A nanobody against a 23S rRNA methyltransferase

The surface this nanobody covered combined a charged helical face, a strand with an exposed phenylalanine, and neighbouring loops. It belonged to the 23S rRNA (pseudouridine1915-N3)-methyltransferase of Candidatus Poseidoniales.

Target sequence: MCFLLASKRPPTHGLPSHRFPMIFCFVLGLHQGERFRQSMARVTVHFHGIPKEKAYRELIDMYAKRLKNRGVKIEFHSDKLSINAYVDRLDKLKGTLIFLDEGGELMDSIEFSNRVGRWKMETDETHLAIGPADGWPKAGDTFRRNRLSLSPLTFPHEMASSMLVEQLYRATEILRGSEYHKA

Starting nanobody: QVQLVESGGGLVQAGGSLKVSCAASGRTSSIYAMAWFRQAPGKEREFVSGILNEYITQYADSVKGRFTISRDNTKNTVSLQMDSLKPEDTAVYYCAASFDRDADPFKLEEYAYWGQGTQVTVSS

Here is the predicted structure of the unmutated complex.
């Protein structure tokens, strides 16, 4: 039986109320078969190309391993795709598409964890896309898209890629209440 | 040093599903990349899907959204779930492996170890 007894508005703006009911449903789902919980909406990270620097590839591998079974998937796309072909492929994805862009929405780690928690509980999948090394196409109306920024600072493309995967891991650790994120 | 054996091929009608699997033996703990390639009659072998360790995936445009790759390092297997099959998916499907962490997973020449292939035939 799925209970929503504690689904009242959370005490902070950053905590989505739907997360608490999903926790109850997950617990009760274990008694009634948990296939539905594991098939819920997921977060997929999309990279254009593969990391060329070994250090960044190793960081991505390390955090990808830690993200196993946390509802986060990672996909590398061929760097033979032109920028426009990459965007066209992304636009065909079902669900919500969010571009990583320096002009996108900024948030701290707690706010990001709340956002990740909401994405993981939604019916539709959420797609986070890192732009090509040369940036998003200027003619593609990037400013009109859903966008997130990792920082107001500028980083090398492969460092930004590694940071996104680390921040997703950090968000999942915050959501499970571990000590990884210390204030 | 590494032997790869595919299984699960067969005949299926368009719109159907099929799962092919690849079992690895030998020095499997060193395998970084595993991939599926396919070769249709009269065509060159082409990339289908890849996976780095168990965690990072790649897909060719022609199969994205229809095929799902998975890998289980405890069982030394890689599998390809193929849904919404089309006659154009008819091919011999080959499993491939590479130890090289620096290799481009999309490129056929980066894979040193290959299976014998399994036939997948999709009828109209």
């Amino acid at each position: 039986m799925c209970f929503l007894l504690a689904s009242k508005r959370p005490p902070t703006h950053g905590l989505p109320s739907h997360r608490f009911p999903m926790i109850f449903c997950f617990v009760l789902g274990l008694h009634q078969g948990e296939r539905f919980r594991q098939s819920m909406a997921r977060v997929t990270v999309h990279f254009h190309g593969i990391p060329k620097e070994k250090a960044y590839r190793e960081l991505i591998d390390m955090y990808a391993k830690r993200l196993k079974n946390r509802g986060v998937k990672i996909e590398f796309h061929s760097d033979k795709l032109s920028i426009n072909a990459y965007v066209d492929r992304l636009d065909k994805l079902k669900g919500t598409l969010i571009f990583l862009d320096e002009g996108g929405e900024l948030m701290d780690s707690i706010e990001f964890s709340n956002r990740v928690g909401r994405w993981k509980m939604e019916t539709d999948e959420t797609h986070l896309a890192i732009g090509p090394a040369d940036g998003w196409p200027k003619a593609g109306d990037t400013f009109r898209r859903n966008r997130l920024s990792l920082s107001p600072l500028t980083f090398p493309h492969e460092m930004a890629s590694s940071m996104l995967v680390e921040q997703l891991y950090r968000a999942t650790e915050i959501l499970r209440g571990s000590e990884y994120h210390k204030a | 040093q590494v032997q790869l054996v595919e299984s699960g091929g067969g005949l299926v009608q368009a719109g159907g599903s099929l799962k092919v699997s690849c079992a690895a033996s030998g020095r499997t703990s060193s395998i970084y990349a595993m991939a599926w390639f396919r070769q249709a009659p009269g065509k060159e072998r082409e990339f289908v899907s890849g996976i780095l360790n168990e965690y990072i995936t790649q897909y060719a445009d022609s199969v994205k959204g229809r095929f799902t790759i998975s890998r289980d390092n405890t069982k030394n297997t890689v599998s390809l779930q193929m849904d919404s099959l089309k006659p154009e998916d008819t091919a011999v499907y080959y499993c491939a492996a590479s130890f090289d962490r620096d290799a481009d997973p999309f490129k056929l020449e980066e894979y040193a170890y290959w299976g014998q292939g399994t036939q997948v035939t999709v009828s109209s």

Numbering is sequential along each chain and follows no antibody scheme. Both the structures and the effects of substitutions on binding were computed, not measured. Each variant was compared with its parent, the best design up to that point.

The first variant changed L to T at position 52, in the binder's CDR2, where leucine lay against target F76. Per the model, this probably lowered affinity sharply. No reliable pose emerged, so why this parent tolerated a smaller, more polar residue so poorly remained unclear.

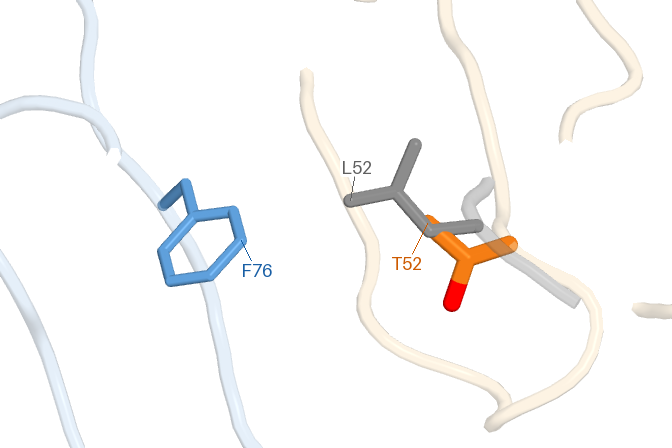
L to T at binder position 52 near target F76, with the old side chain gray, the new one orange and target residues blue. Here and below, any dashes link polar atoms that lie close in one sampled model; the description keeps to bonds found in a majority of the models.

Next came P to S at position 105, in CDR3, where proline rested on target I50. Predicted binding was far worse than the parent's, and the complex could not be placed with confidence. Proline may have both stiffened the loop and supplied a nonpolar surface.

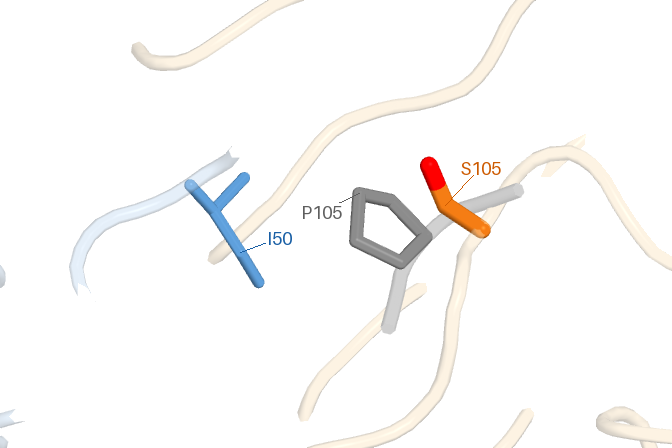
P to S at binder position 105, near target I50.

D to Y at position 102 replaced a CDR3 aspartate that formed a salt bridge with target K54. With this substitution, binding would probably be improved. Tyrosine lay against target K54 and R57 and hydrogen-bonded to E58, although binder D61 stopped packing against target R89. The ring plausibly covered the long stems of the basic side chains while its hydroxyl reached the acid. This variant became the parent.

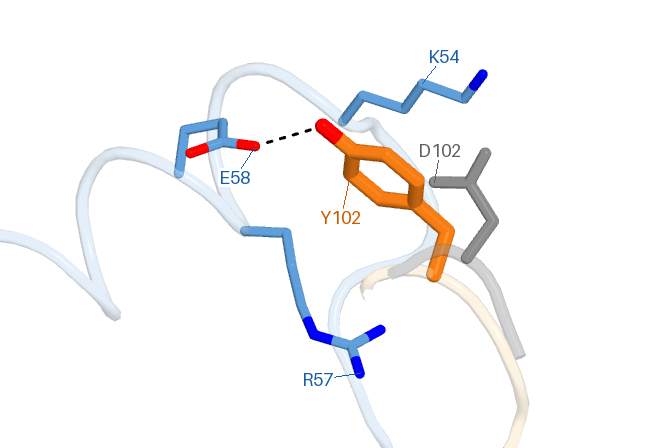
D to Y at binder position 102, with target K54, R57 and E58.

Y to R at position 32 altered a CDR1 tyrosine that touched and hydrogen-bonded to target D61. The model suggested a large loss of affinity and offered no trustworthy pose. Arginine might seem a natural partner for aspartate, but nearby target R57 could have repelled it.

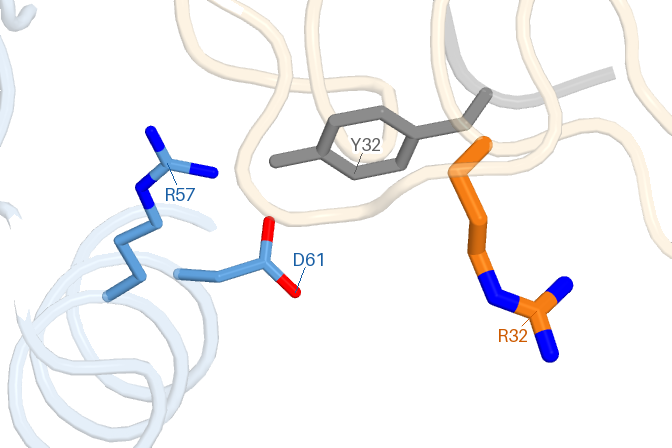
Y to R at binder position 32, with target R57 and D61.

The next variant combined L to R at position 52 with Y to S at position 102, replacing the residues that met target F76 and the K54, R57 and E58 patch, respectively. Computed binding fell far below the parent's. No dependable pose was found, and the two effects could not be separated.

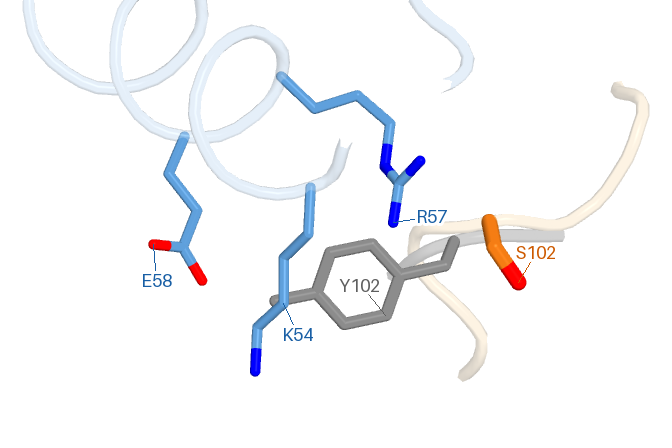
Y to S at binder position 102, with target K54, R57 and E58.

Y to W at position 102 enlarged the ring that lay on target K54 and R57 and hydrogen-bonded to E58. Binding would probably be compromised by this change. Tryptophan touched all three residues but made no hydrogen bond, suggesting that tyrosine's hydroxyl contributed something bulk could not replace.

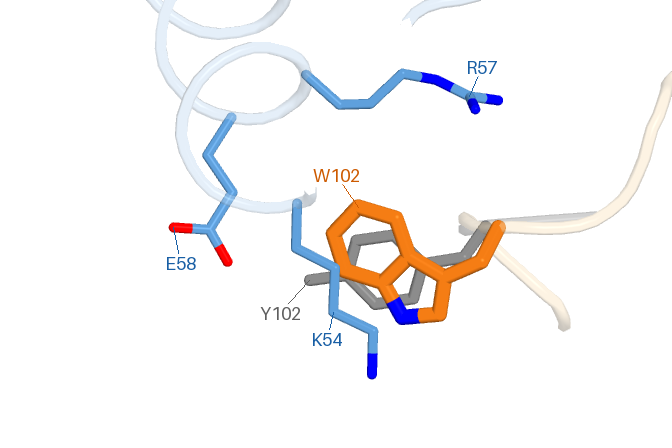
Y to W at binder position 102, with target K54, R57 and E58.

R to Q at position 101 removed a CDR3 charge paired with target E58 and D61; the residue's backbone also hydrogen-bonded to target R57. By the model's account, affinity hardly changed. Glutamine only grazed those three residues, so the salt bridges may have been worth little, as is common near solvent. The parent kept arginine.

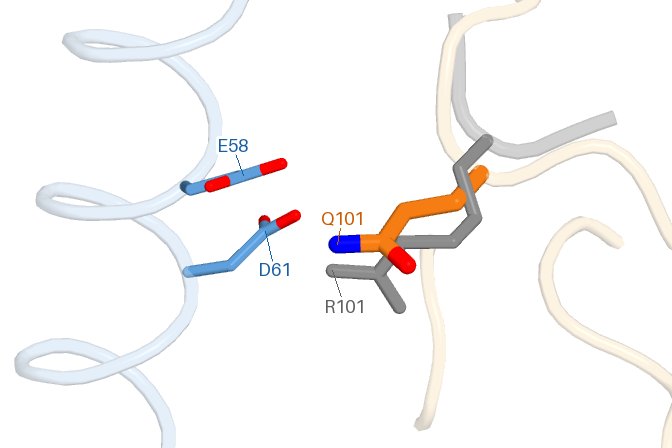
R to Q at binder position 101, with target E58 and D61.

I to Y at position 56 changed a CDR2 residue nestled among target A64, I74 and F76, between helix and strand. The variant was predicted to bind far less well than the parent. It had no credible pose, perhaps because a long, polar-tipped ring did not fit this nonpolar niche.

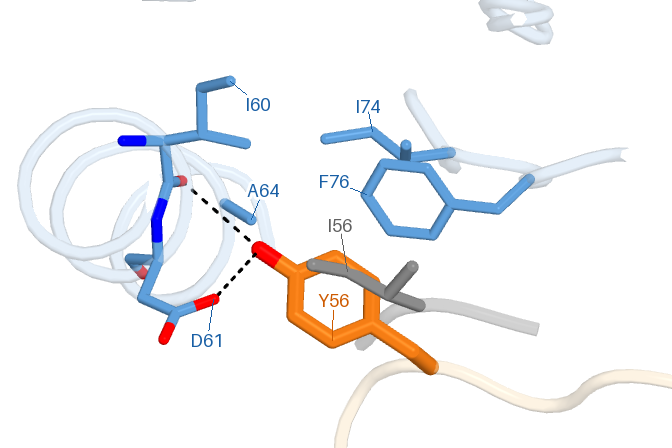
I to Y at binder position 56, with target I60, D61, A64, I74 and F76.

I to V at position 56 shortened that same side chain by one carbon. This would probably weaken binding severely. Valine still touched target I74 and F76 but no longer reached A64, which suggested that the residue needed to span the gap from strand to helix.

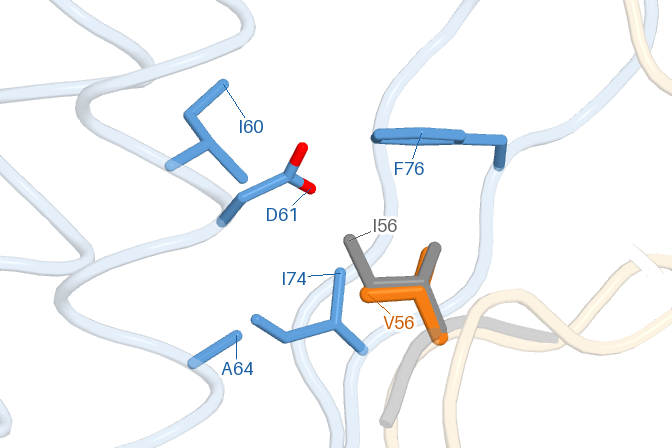
I to V at binder position 56, with target I60, D61, A64, I74 and F76.

Y to G at position 102 removed the side chain that engaged target K54, R57 and E58. Modelled affinity dropped steeply. Glycine merely brushed R57; the packing and hydrogen bond were gone, and the loop may also have become more flexible.

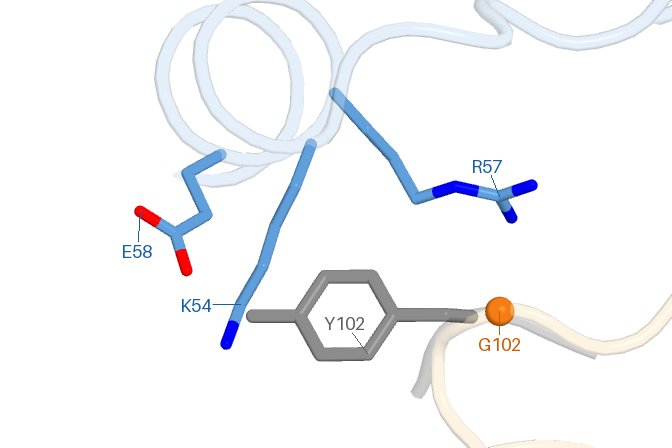
Y to G at binder position 102, with target K54, R57 and E58.

Q to M at position 58 came together with A to D at position 112. The CDR2 glutamine lay against target F76, while the CDR3 alanine had no persistent target contact. Predicted binding was better than the parent's. Methionine kept the F76 contact and aspartate stayed clear of the target. A nonpolar partner for the ring was a plausible explanation, but neither substitution was tested alone. Both were carried forward.

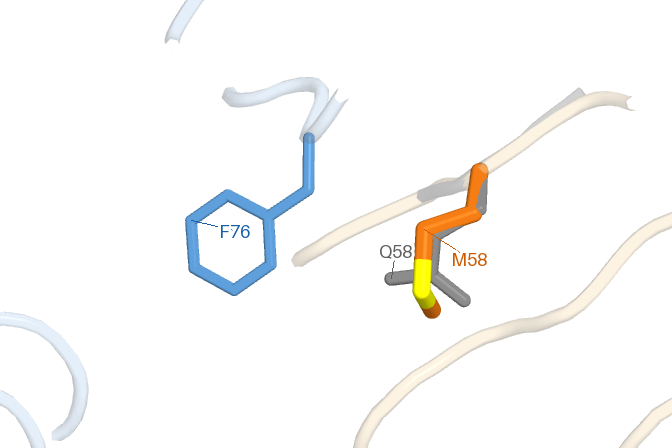
Q to M at binder position 58, beside target F76.

Y to R at position 32 was then paired with T to S at position 57. The tyrosine contacted target D61, and the CDR2 threonine made backbone hydrogen bonds with target I74 and F76. Together they would probably impair binding badly. Serine preserved the backbone pairing, but arginine made no lasting contact. Binder R101 and A103 lost their backbone bonds to target R57, while binder Y102 gained packing against it. The earlier result at position 32 made arginine the likelier cause, leaving serine's effect unknown.

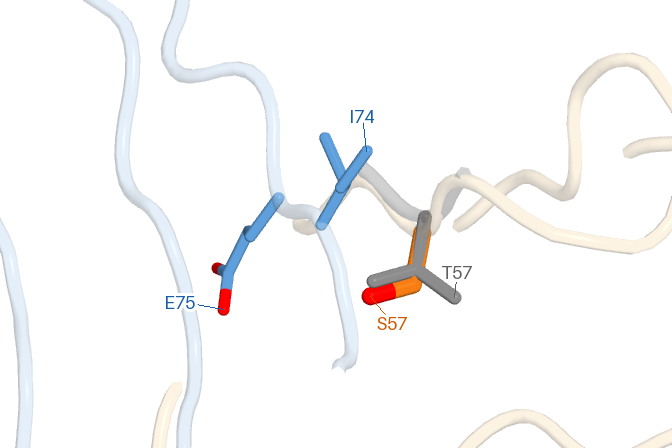
T to S at binder position 57, with target I74 and E75.

M to L at position 58 put a branched side chain in place of the methionine on target F76. The model indicated lower affinity. Leucine still touched F76, so the contacts did not explain the loss; methionine's flexibility may have allowed a closer fit.

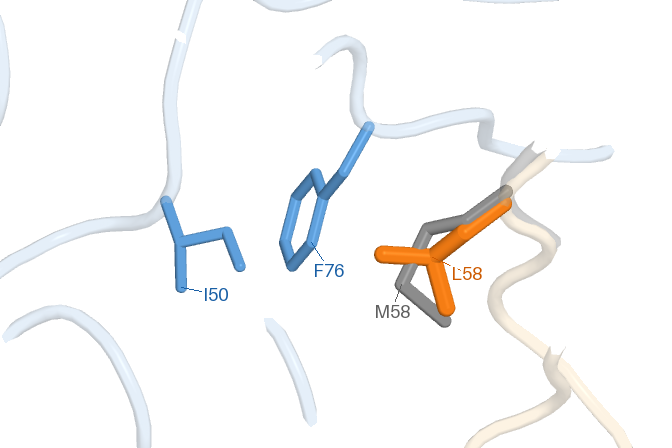
M to L at binder position 58, with target I50 and F76.

Y to F at position 59 took the hydroxyl from a CDR2 residue that leaned on target E75 and hydrogen-bonded through its backbone to R89. Computed binding was on par with the parent's. Both contacts survived, so the hydroxyl appeared dispensable. The parent retained tyrosine.

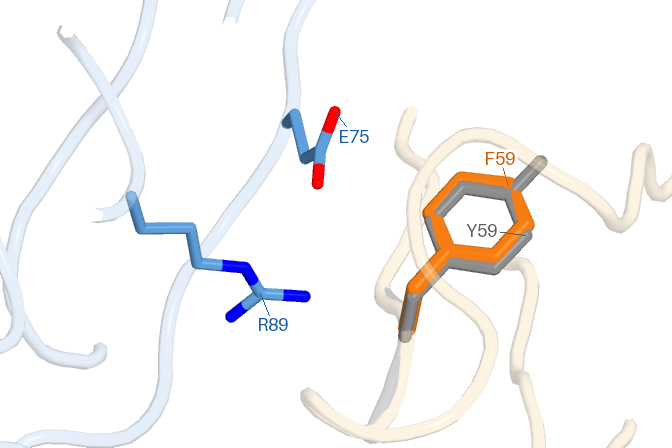
Y to F at binder position 59, with target E75 and R89.

R to H at position 101 replaced an arginine that, in this parent, paired with target D61 and made a backbone bond to R57. Binding would probably suffer. Histidine kept the backbone bond and lost the salt bridge. Since glutamine had been tolerated without that bridge, the ring's shape may have mattered more than the missing charge.

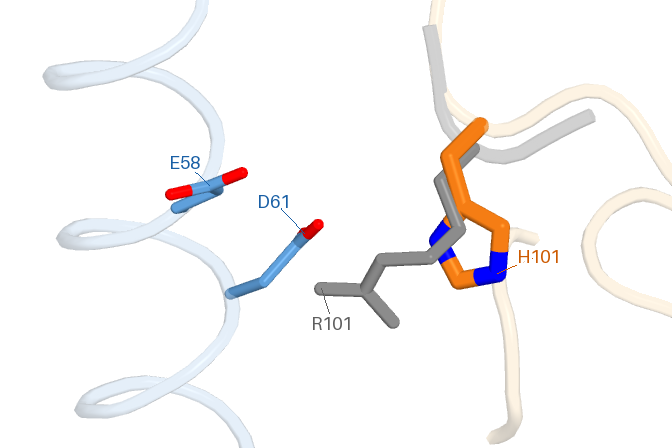
R to H at binder position 101, with target E58 and D61.

I to F at position 56 introduced a ring among target A64, I74 and F76. Per the model, affinity probably fell a long way. Phenylalanine kept those contacts and also reached target I60 and D61. Elsewhere, binder Y32 gained a hydrogen bond to target R57 but stopped packing on D61, binder K64 and Y102 lost packing on target R89 and E58, respectively, and binder K107 approached the like-charged target K80. The extra bulk seemed to have displaced the interface.

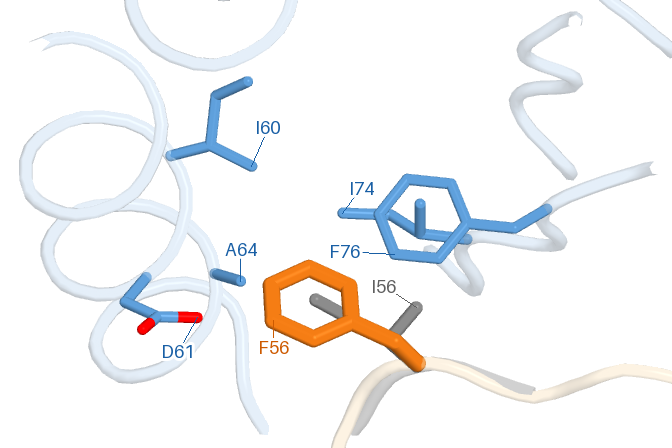
I to F at binder position 56, with target I60, D61, A64, I74 and F76.

Y to I at position 55 changed a CDR2 ring that lay across target A64, K65 and K68. Predicted binding roughly matched the parent's. Isoleucine touched target A64 and L67 and made a backbone hydrogen bond with I74, apparently trading one set of contacts for a comparable one. Tyrosine stayed.

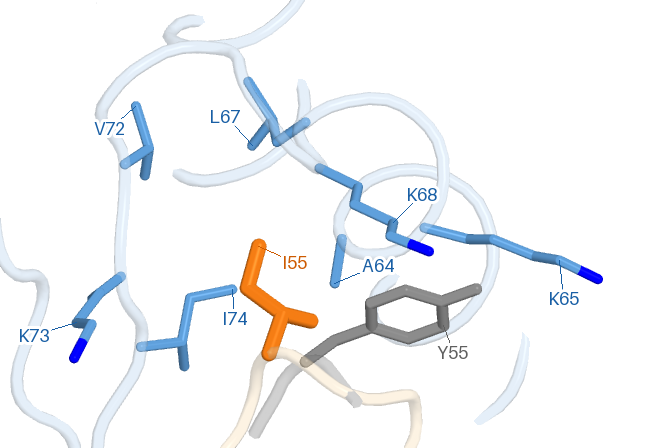
Y to I at binder position 55, with target A64, K65, L67, K68 and V72 to I74.

L to T at position 52 was tried on the current parent, where leucine still rested on target F76. Here the substitution would probably strengthen binding, and it was kept. Threonine made no stable target contact. Binder E54 exchanged its salt bridge with target K68 for packing on D61 and K65, and binder Y55 left target A64 and K65. CDR2 seemed to have resettled, although these contacts did not clearly explain the gain. The reversal from the first variant suggested a dependence on the intervening changes at positions 58, 102 and 112.

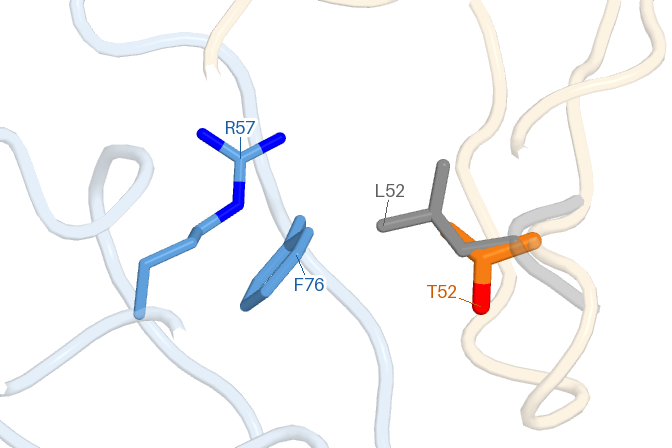
L to T at binder position 52, with target R57 and F76.

This was the best design overall, carrying T52, M58, Y102 and D112. It had a confidently modelled interface and was predicted to bind far better than the starting nanobody.

Final nanobody: QVQLVESGGGLVQAGGSLKVSCAASGRTSSIYAMAWFRQAPGKEREFVSGITNEYITMYADSVKGRFTISRDNTKNTVSLQMDSLKPEDTAVYYCAASFDRYADPFKLEEYDYWGQGTQVTVSS

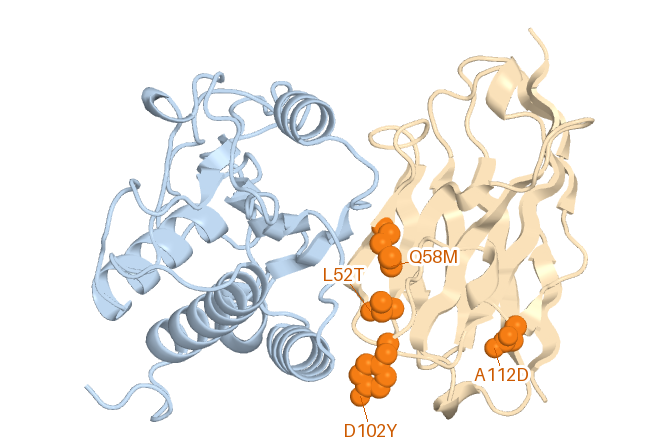
The final complex, with the target pale blue, the binder pale orange and side chains that differ from the start as orange spheres.

On the strand side of this target, the predictions favored isoleucine at binder position 56, reaching target A64, I74 and F76, and methionine over leucine at position 58. Binder T57 paired with the strand's backbone, while P105 and the unvaried F106 covered target I50. On the charged helix, they favored tyrosines at binder positions 32 and 102, each offering a ring and a hydrogen bond to a target acid, D61 and E58 respectively. Binder positions 55, 59 and 101 allowed some latitude, and threonine at 52 helped only in the later background. The predictions argued against valine or aromatic rings at 56, arginine at 32, histidine at 101, tryptophan or glycine at 102, and serine at 105. Overall, they favored a close fit over added bulk or charge.